Target, a RutC family protein from Smittium culicis: MSSIQEVQVPNFPVGQAPYSRAIKAGETVYVSGQLAFDLNTNEFVNGDIVEQTNLCILNVKRVVEAAGSSLDKVVKVTVFLADINDWPAMNVEYAKHFLKPAPARSAFQVAALPFGAKIEMECIAVTN

Starting nanobody, numbered sequentially along the chain: QVQLVETGGGLVQPGGSLRLSCAASGFTFSAKDMGWARQVPGKGLEWVSYISDDGLTAYQDSVKGRFTISRDNAKSTVYLQMNSLKPEDTAVYYCATTSGGFPGVDAAESWGQGTQVTVSS

In silico complex, binder last:
């Protein structure tokens, strides 16, 4: 019950940086912050907040599914915004993916995100 | 000591292609994010492209679709394939390292000496 496993995501090699894309510990999955990367090319998409929110969540979905979970089993989301004024538009897109009962959530503005991204998102999910 | 050596620059006509190479030494190449930046005459230093240690890429909007970054960890080399070159691509191109996210030129840890690219008819 105490095993810790790095999640292997299809079409992603294991990187050498000092973090994992996700860790499965027992029946809980911890997903690193995801950004708006195209799911086929893994190229960053410098789109508007709606497009970046959609891609960010689709990347979360890819990772949790690789771990044996699903979006409806996500229990906690943390949303990092480059600009707090993007919150309403982010929320409209977010709501299309996270149906009731929605995960617990924190969302807030940060000083900067990689690639000049408008949004980054991490999550915790369960596999049961 | 960290060393980054760019090659492959030169004079090319508009619409032409060049491939830049950056040979790296003095660090664990496979654990580092790599990127290209350029110094355009009369303008500041601007980032061009980025590649993470695990293959995520990003491009400045003005080069997207024309430039391709790649890496060969066995050769400790990062490449920039530049197609459909335009006069505004004329610049000194620099290779750079970072140990994390690379949101711009301010995040670079080490720089090469640069290679000149001139696009002129």
């Amino acid at each position: 019950m105490s095993s810790i496993q790095e999640v292997q995501v299809p079409n992603f090699p294991v990187g050498q940086a000092p973090y994992s894309r996700a860790i499965k510990a027992g029946e809980t999955v911890y997903v690193s912050g995801q950004l708006a990367f195209d799911l086929n090319t893994n190229e960053f998409v410098n789109g508007d907040i709606v497009e970046q929110t959609n891609l960010c969540i689709l990347n979360v979905k890819r990772v949790v599914e690789a771990a044996g979970s699903s979006l409806d089993k996500v229990v906690k989301v943390t949303v990092f915004l480059a600009d707090i004024n993007d919150w309403p538009a982010m929320n409209v897109e977010y709501a299309k993916h996270f149906l009731k009962p929605a995960p617990a959530r924190s969302a807030f503005q940060v000083a900067a995100l990689p690639f000049g991204a408008k949004i980054e998102m991490e999550c915790i999910a369960v596999t049961n | 000591q960290v060393q980054l050596v760019e090659t492959g620059g030169g004079l090319v006509q508009p619409g032409g292609s060049l491939r830049l190479s950056c040979a790296a030494s003095g660090f664990t190449f496979s654990a580092k994010d790599m990127g290209w930046a350029r110094q355009v005459p009369g303008k500041g230093l601007e980032w061009v492209s980025y590649i993470s240690d695990d293959g995520l890429t990003a491009y400045q909007d003005s080069v997207k679709g024309r430039f391709t970054i790649s890496r060969d960890n066995a050769k400790s080399t990062v490449y920039l394939q530049m197609n459909s070159l335009k006069p505004e691509d004329t610049a000194v191109y620099y290779c750079a390292t970072t140990s994390g996210g690379f949101p711009g030129v301010d995040a670079a840890e080490s720089w090469g000496q640069g290679t000149q690219v001139t696009v002129s008819s």

Nothing was assayed; all structures and effects on binding were predicted by a model.

## Design 1: D53N/D54Q

D53N/D54Q was predicted to weaken binding greatly. In the starting binder's CDR2, D53 lay against target G15 and Q16 and hydrogen-bonded to the backbone of Q16 and A17, while D54 formed a salt bridge with target R21. With neutral amides replacing both carboxylates, the binder could not be placed reliably. Either lost charge might have been responsible, and the starting sequence remained the incumbent.

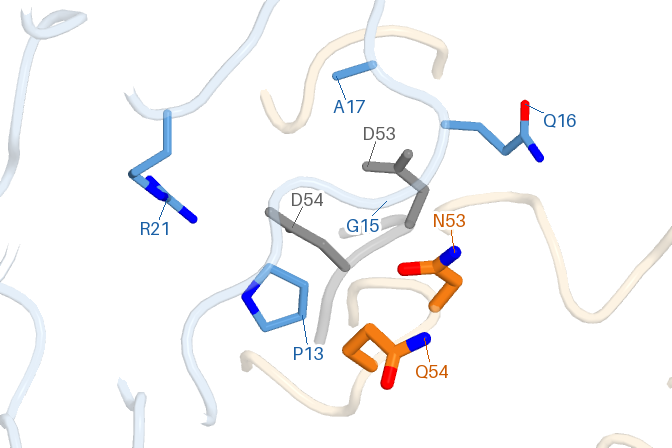
Binder D53N/D54Q near target G15, Q16, A17 and R21, with old side chains gray, new ones orange and target residues blue. Dashes in these pictures mark polar contacts in a single prediction; the description keeps to bonds found in a majority of the models.

## Design 2: D53N/T57Q

The D53N/T57Q pair severely compromised predicted affinity and was dropped. Binder T57 had made backbone-to-backbone hydrogen bonds with target N42 and F44, which glutamine could in principle also make. Yet no dependable complex emerged, even with D54 intact. Suspicion fell on D53N, since asparagine accepts hydrogen bonds from backbone NH groups less strongly than aspartate.

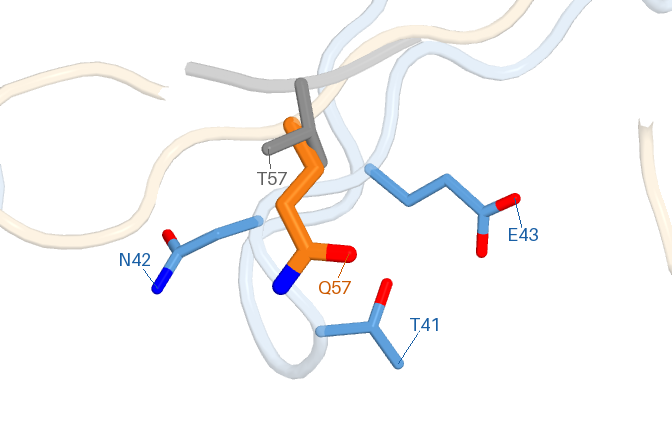
Binder T57Q beside target T41, N42 and E43.

## Design 3: A31I/S52M/T98L

With A31I/S52M/T98L, the complex was expected to form about as readily as before. In CDR1, I31 rested against target Q16 as alanine had. M52 in CDR2 reached target F115, which serine had not, and position 98 in CDR3 still made no lasting contact. Binder D53 also gained contact with target A17, and binder F102 with target A112. The extra packing brought no net benefit, so the incumbent stood.

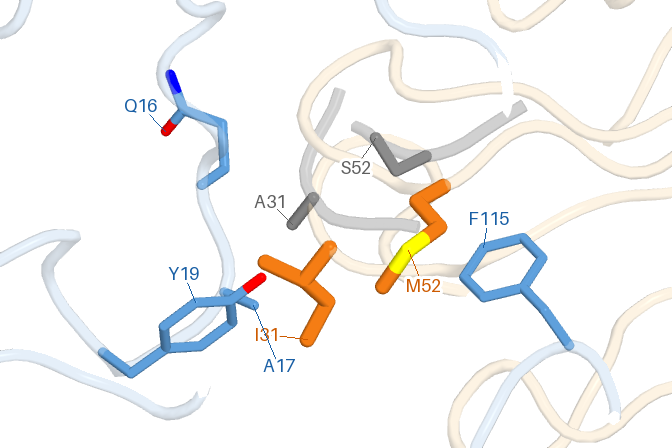
Binder A31I/S52M with target Q16, A17, Y19 and F115.

## Design 4: S30I/D53G/T57S

The prediction for S30I/D53G/T57S was much weaker binding, with no trustworthy placement, and it was set aside. Binder S30 had only grazed target Q16, and T57 had bonded through its backbone. Glycine at 53, however, removed the whole side chain that had engaged the target's G15–A17 loop. That seemed the likeliest cause, though it was not isolated.

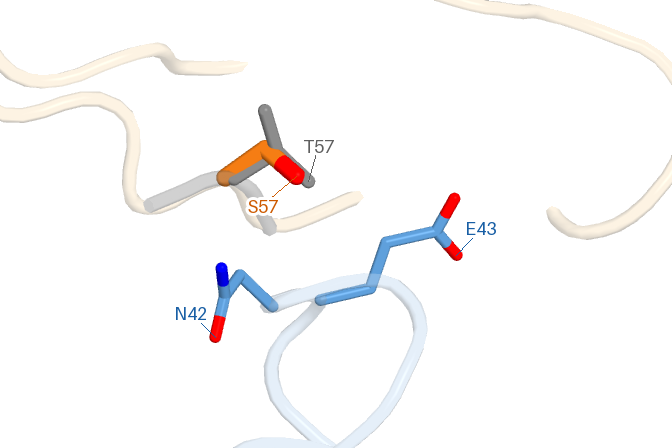
Binder T57S next to target N42 and E43.

## Design 5: D54N/L56I

The D54N/L56I substitutions sharply reduced modelled affinity and left the binding mode uncertain. Asparagine could not keep the salt bridge to target R21. Binder L56 had nestled against target F12, F37 and N42, and isoleucine, which branches closer to the backbone, may have fitted that aromatic patch poorly. Neither was carried forward.

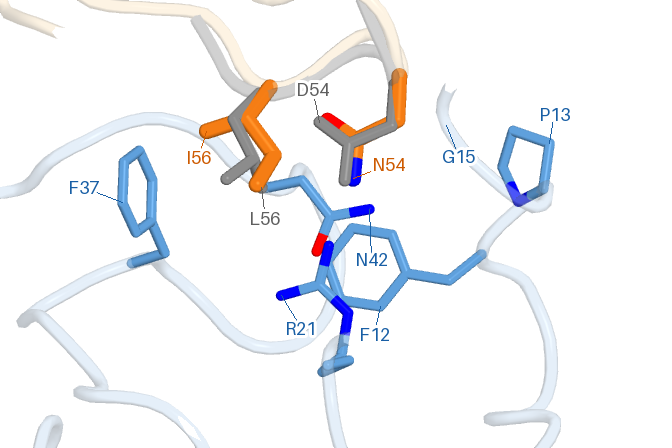
Binder D54N/L56I, laid onto the earlier design's pose, with target F12, R21, F37 and N42.

## Design 6: G55T/P103W

Once the binder carried G55T/P103W, its complex was predicted to form less readily. Binder G55 had brushed target N42, and threonine added only a faint touch on target P13. In CDR3, W103 lay against target P114 and F115, which proline had scarcely reached. These added contacts did not explain the decline, and the incumbent was kept.

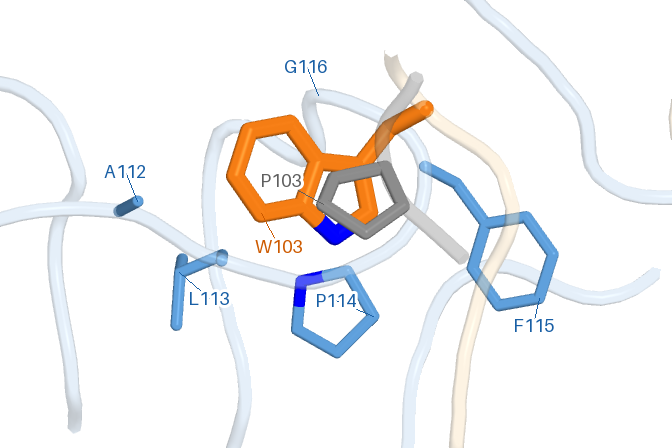
Binder P103W beside target P114 and F115.

## Design 7: Y50F/G55S/L56I

Y50F/G55S/L56I was expected to weaken binding substantially, and it was discarded without yielding a reliable complex. Binder Y50 had leaned on target F115, and phenylalanine kept the ring but lacked the hydroxyl. Serine replaced a glycine that had hardly met target N42. L56I had now appeared in two large setbacks, hinting at a shape mismatch beside target F12 and F37, although it was never tested alone.

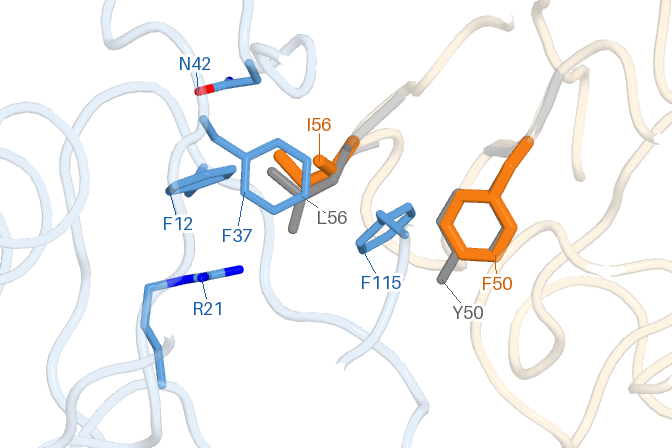
Binder Y50F/L56I, laid onto the earlier design's pose, with target F12, F37, N42 and F115.

## Design 8: D54V/S99T/P103M

The D54V/S99T/P103M combination boosted predicted affinity and became the incumbent. V54 gave up the salt bridge with target R21 and settled against target F12 and P13, a nonpolar surface suited to valine. M103 made firmer contact with target F115 than proline had, while position 99 remained off the interface. Binder G101 gained a backbone-to-backbone hydrogen bond with F115, and binder D53 lost its contact with target G15.

The gain could have come from either CDR2 or CDR3. The salt bridge was evidently dispensable here, so the amides tried earlier at 54 may have removed it without offering nonpolar packing in return.

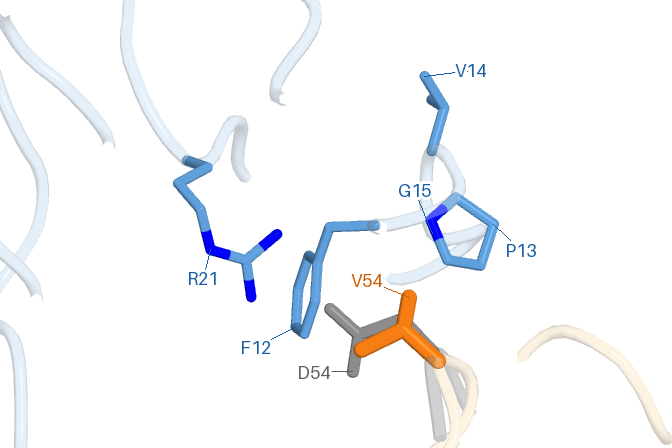
Binder D54V with target F12, P13, V14, G15 and R21.

## Design 9: A31Y/L56S

After A31Y/L56S, the complex was expected to form far less readily, and the pair was rejected. The binder's position could no longer be established. Serine was probably too short to cover target F12 and F37 as leucine had. Tyrosine may also have crowded target Q16, although position 31 had accommodated isoleucine in design 3.

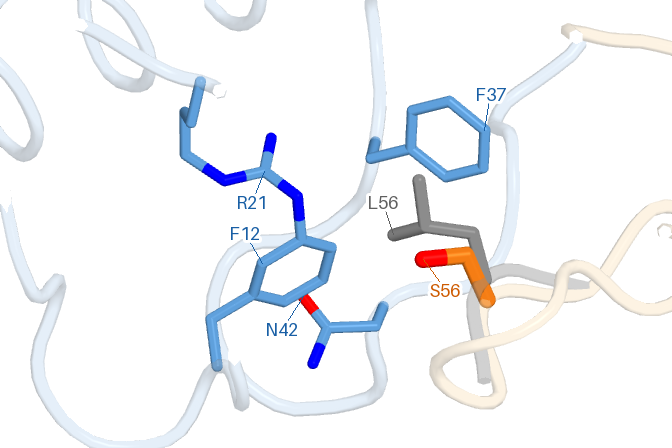
Binder L56S facing target F12, R21, F37 and N42.

## Design 10: D53Y/T57V

The model suggested that D53Y/T57V weakened binding drastically, and it found no convincing arrangement. Valine kept the shape of binder T57, whose bonds to target N42 and F44 needed only its backbone. Tyrosine put a bulky ring where a compact carboxylate had bonded to the backbone of target Q16 and A17, which looked the more disruptive change. Design 8 remained the incumbent.

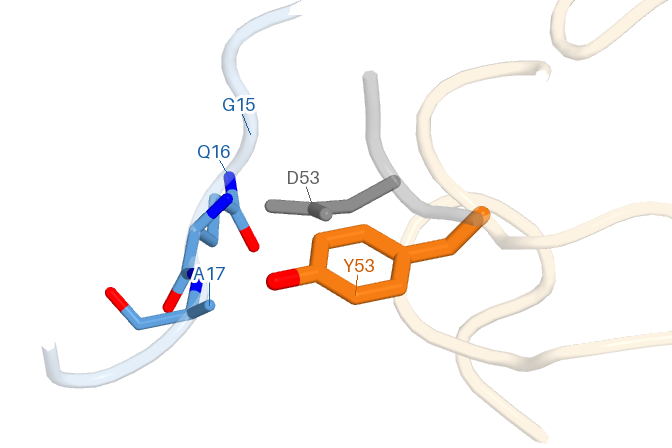
Binder D53Y near target G15, Q16 and A17.

## Design 11: A31P/D53I/G101A

The A31P/D53I/G101A set heavily compromised computed affinity, gave no credible complex and was dropped. Each substitution had a plausible cost. Proline constrained CDR1 beside target Q16, and the isoleucine side chain could not hydrogen-bond to the target's Q16–A17 backbone. Alanine may have restricted the CDR3 conformation that let binder G101 bond with target F115.

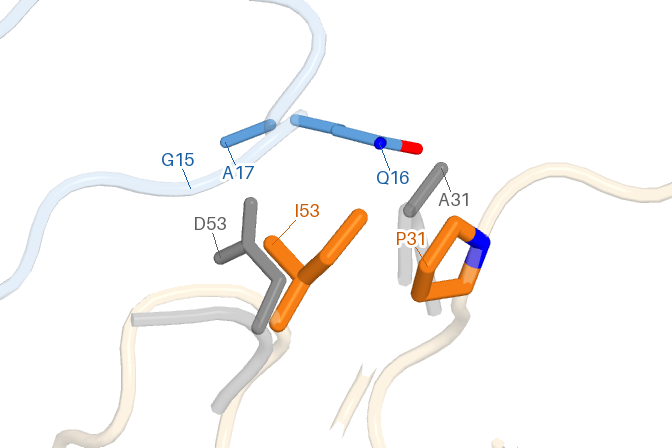
Binder A31P/D53I alongside target G15, Q16 and A17.

## Design 12: S30T/G55L/L56Q

With S30T/G55L/L56Q, the complex was predicted to form more readily, making this the incumbent. L55 lay against target P13, whereas glycine had only skimmed target N42. Q56 kept leucine's contacts with target F12 and F37 but lost the one with N42. Binder T30 touched target Q16 as lightly as serine had, and D53 regained contact with target G15.

Leucine plausibly extended the nonpolar cover begun by V54. Glutamine, like leucine, is unbranched at its first side-chain carbon and long enough to reach the aromatic rings, which might explain why it was accommodated where the isoleucine and serine designs had faltered.

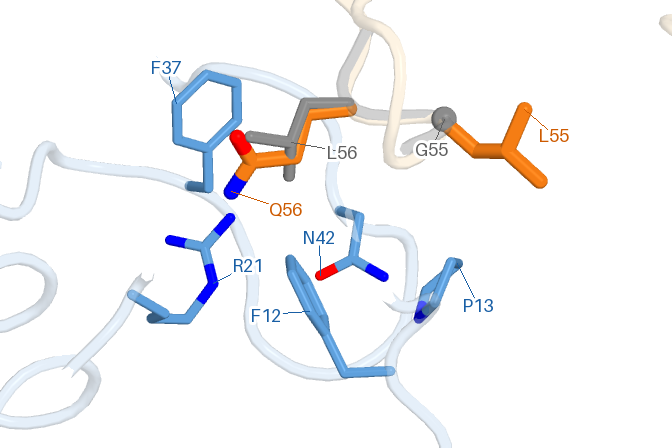
Binder G55L/L56Q with target F12, P13, F37 and N42.

## Design 13: V54I/L55G/T57I

V54I/L55G/T57I was predicted to weaken binding and was not retained. Binder I54 kept target F12 and P13 and added G15. Binder I57 preserved the backbone bonds to target N42 and F44 and added contact with E43, showing that those bonds did not require threonine. G55 lost leucine's contact with target P13, a loss that may have outweighed the additions.

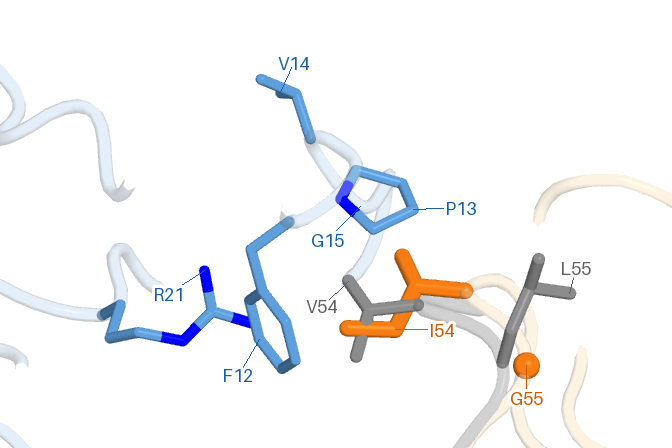
Binder V54I/L55G near target F12, P13 and G15.

## Design 14: A31I/Y50S/D53N

The A31I/Y50S/D53N substitutions cut predicted affinity steeply and left the binder without a dependable position, so design 12 stood. I31, beside target Q16, had been tolerated before. Serine at 50 removed the ring that met target F115, and asparagine again neutralized the side chain bonding to the target's Q16–A17 backbone. Either could have been sufficient.

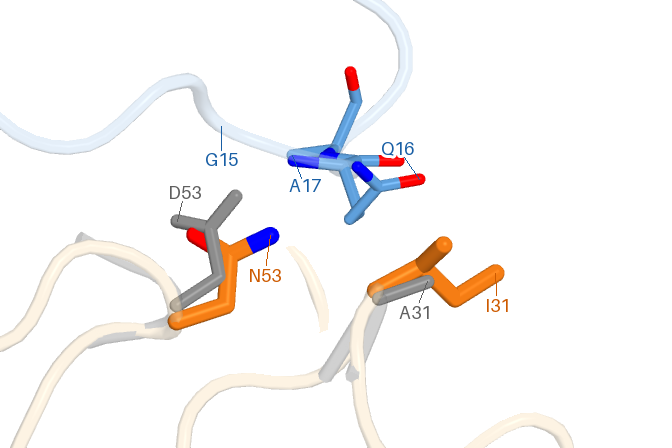
Binder A31I/D53N, laid onto the earlier design's pose, with target G15, Q16 and A17.

## Design 15: V54D/L55G/Q56L

When V54D/L55G/Q56L restored the starting CDR2, the complex was expected to form much less readily, and the reversion was rejected. Binder D54 recovered its salt bridge with target R21 and touched V14, while L56 regained target N42. However, positions 54 and 55 lost their packing over target F12 and P13, and binder A31 lost target Q16. As a group, V54, L55 and Q56 were thus clearly favored over the original residues, probably because covering the nonpolar patch was worth more than the ion pair.

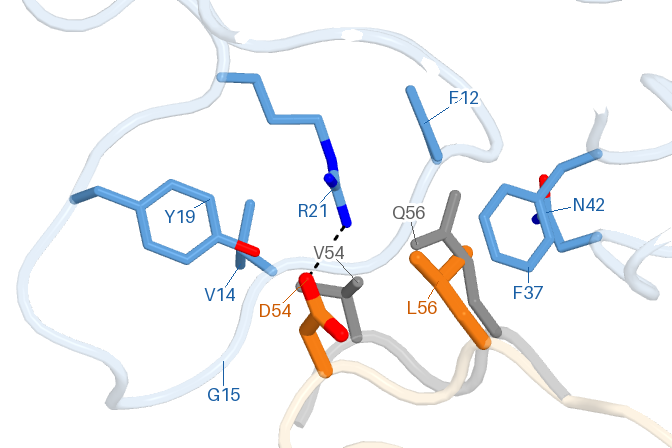
Binder V54D/Q56L with target F12, V14, R21, F37 and N42.

## Design 16: T98N/D106S

The model indicated that T98N/D106S strengthened binding, and both substitutions were kept. Neither CDR3 position made a sustained target contact before or after. Elsewhere, binder T30 gained a hydrogen bond to target Q16, and D53 lost contact with target G15. An indirect effect through loop shape or the removed negative charge was possible, but the contacts did not settle it.

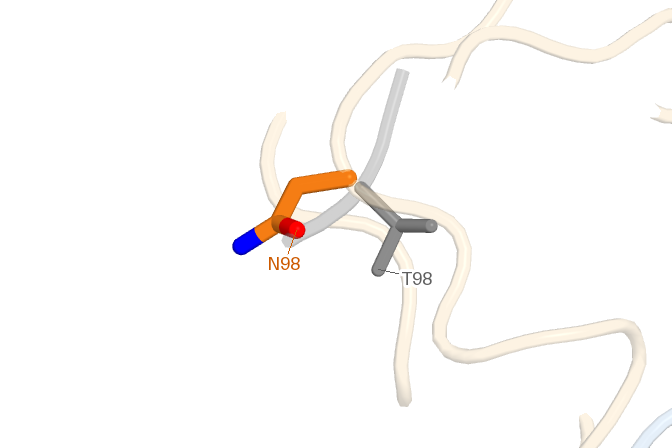
Binder T98N, with no target residue close enough to be drawn.

## What the target wanted

Design 16 was the best overall, with a confidently modelled interface and much stronger predicted binding than the start. It carried S30T/D54V/G55L/L56Q/T98N/S99T/P103M/D106S.

Final sequence: QVQLVETGGGLVQPGGSLRLSCAASGFTFTAKDMGWARQVPGKGLEWVSYISDVLQTAYQDSVKGRFTISRDNAKSTVYLQMNSLKPEDTAVYYCATNTGGFMGVSAAESWGQGTQVTVSS

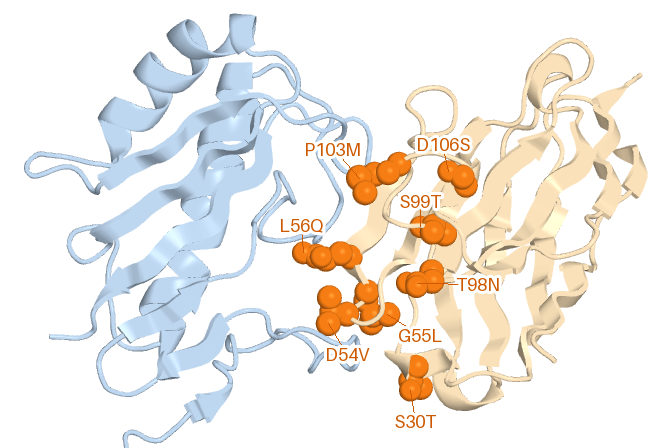
The whole final complex, with the target pale blue, the binder pale orange and side chains that differ from the start as orange spheres.

The predictions favored an interface centered on CDR2. Aspartate at binder position 53 bonded to the backbone of target Q16 and A17, and every design that replaced it fared far worse, though always with other substitutions present. Nonpolar V54 and L55 covered the target's F12–P13 patch, while glutamine or leucine at 56 reached target F12 and F37. Position 57 bonded through its backbone to target N42 and F44, with binder Y59 against target E43 and framework D61 bonded to target N46.

Around target F115, the favored binder kept the ring of Y50, the small A58 and the backbone bond from G101. In CDR1, T30 offered target Q16 a hydrogen bond and A31 a compact contact.

The predictions argued against replacing D53 or restoring the original CDR2 for its salt bridge to target R21. More tentatively, they disfavored altering Y50, returning 55 to glycine, or placing isoleucine or serine at 56. Added contacts alone, as with M52 or W103, did not ensure better predicted binding.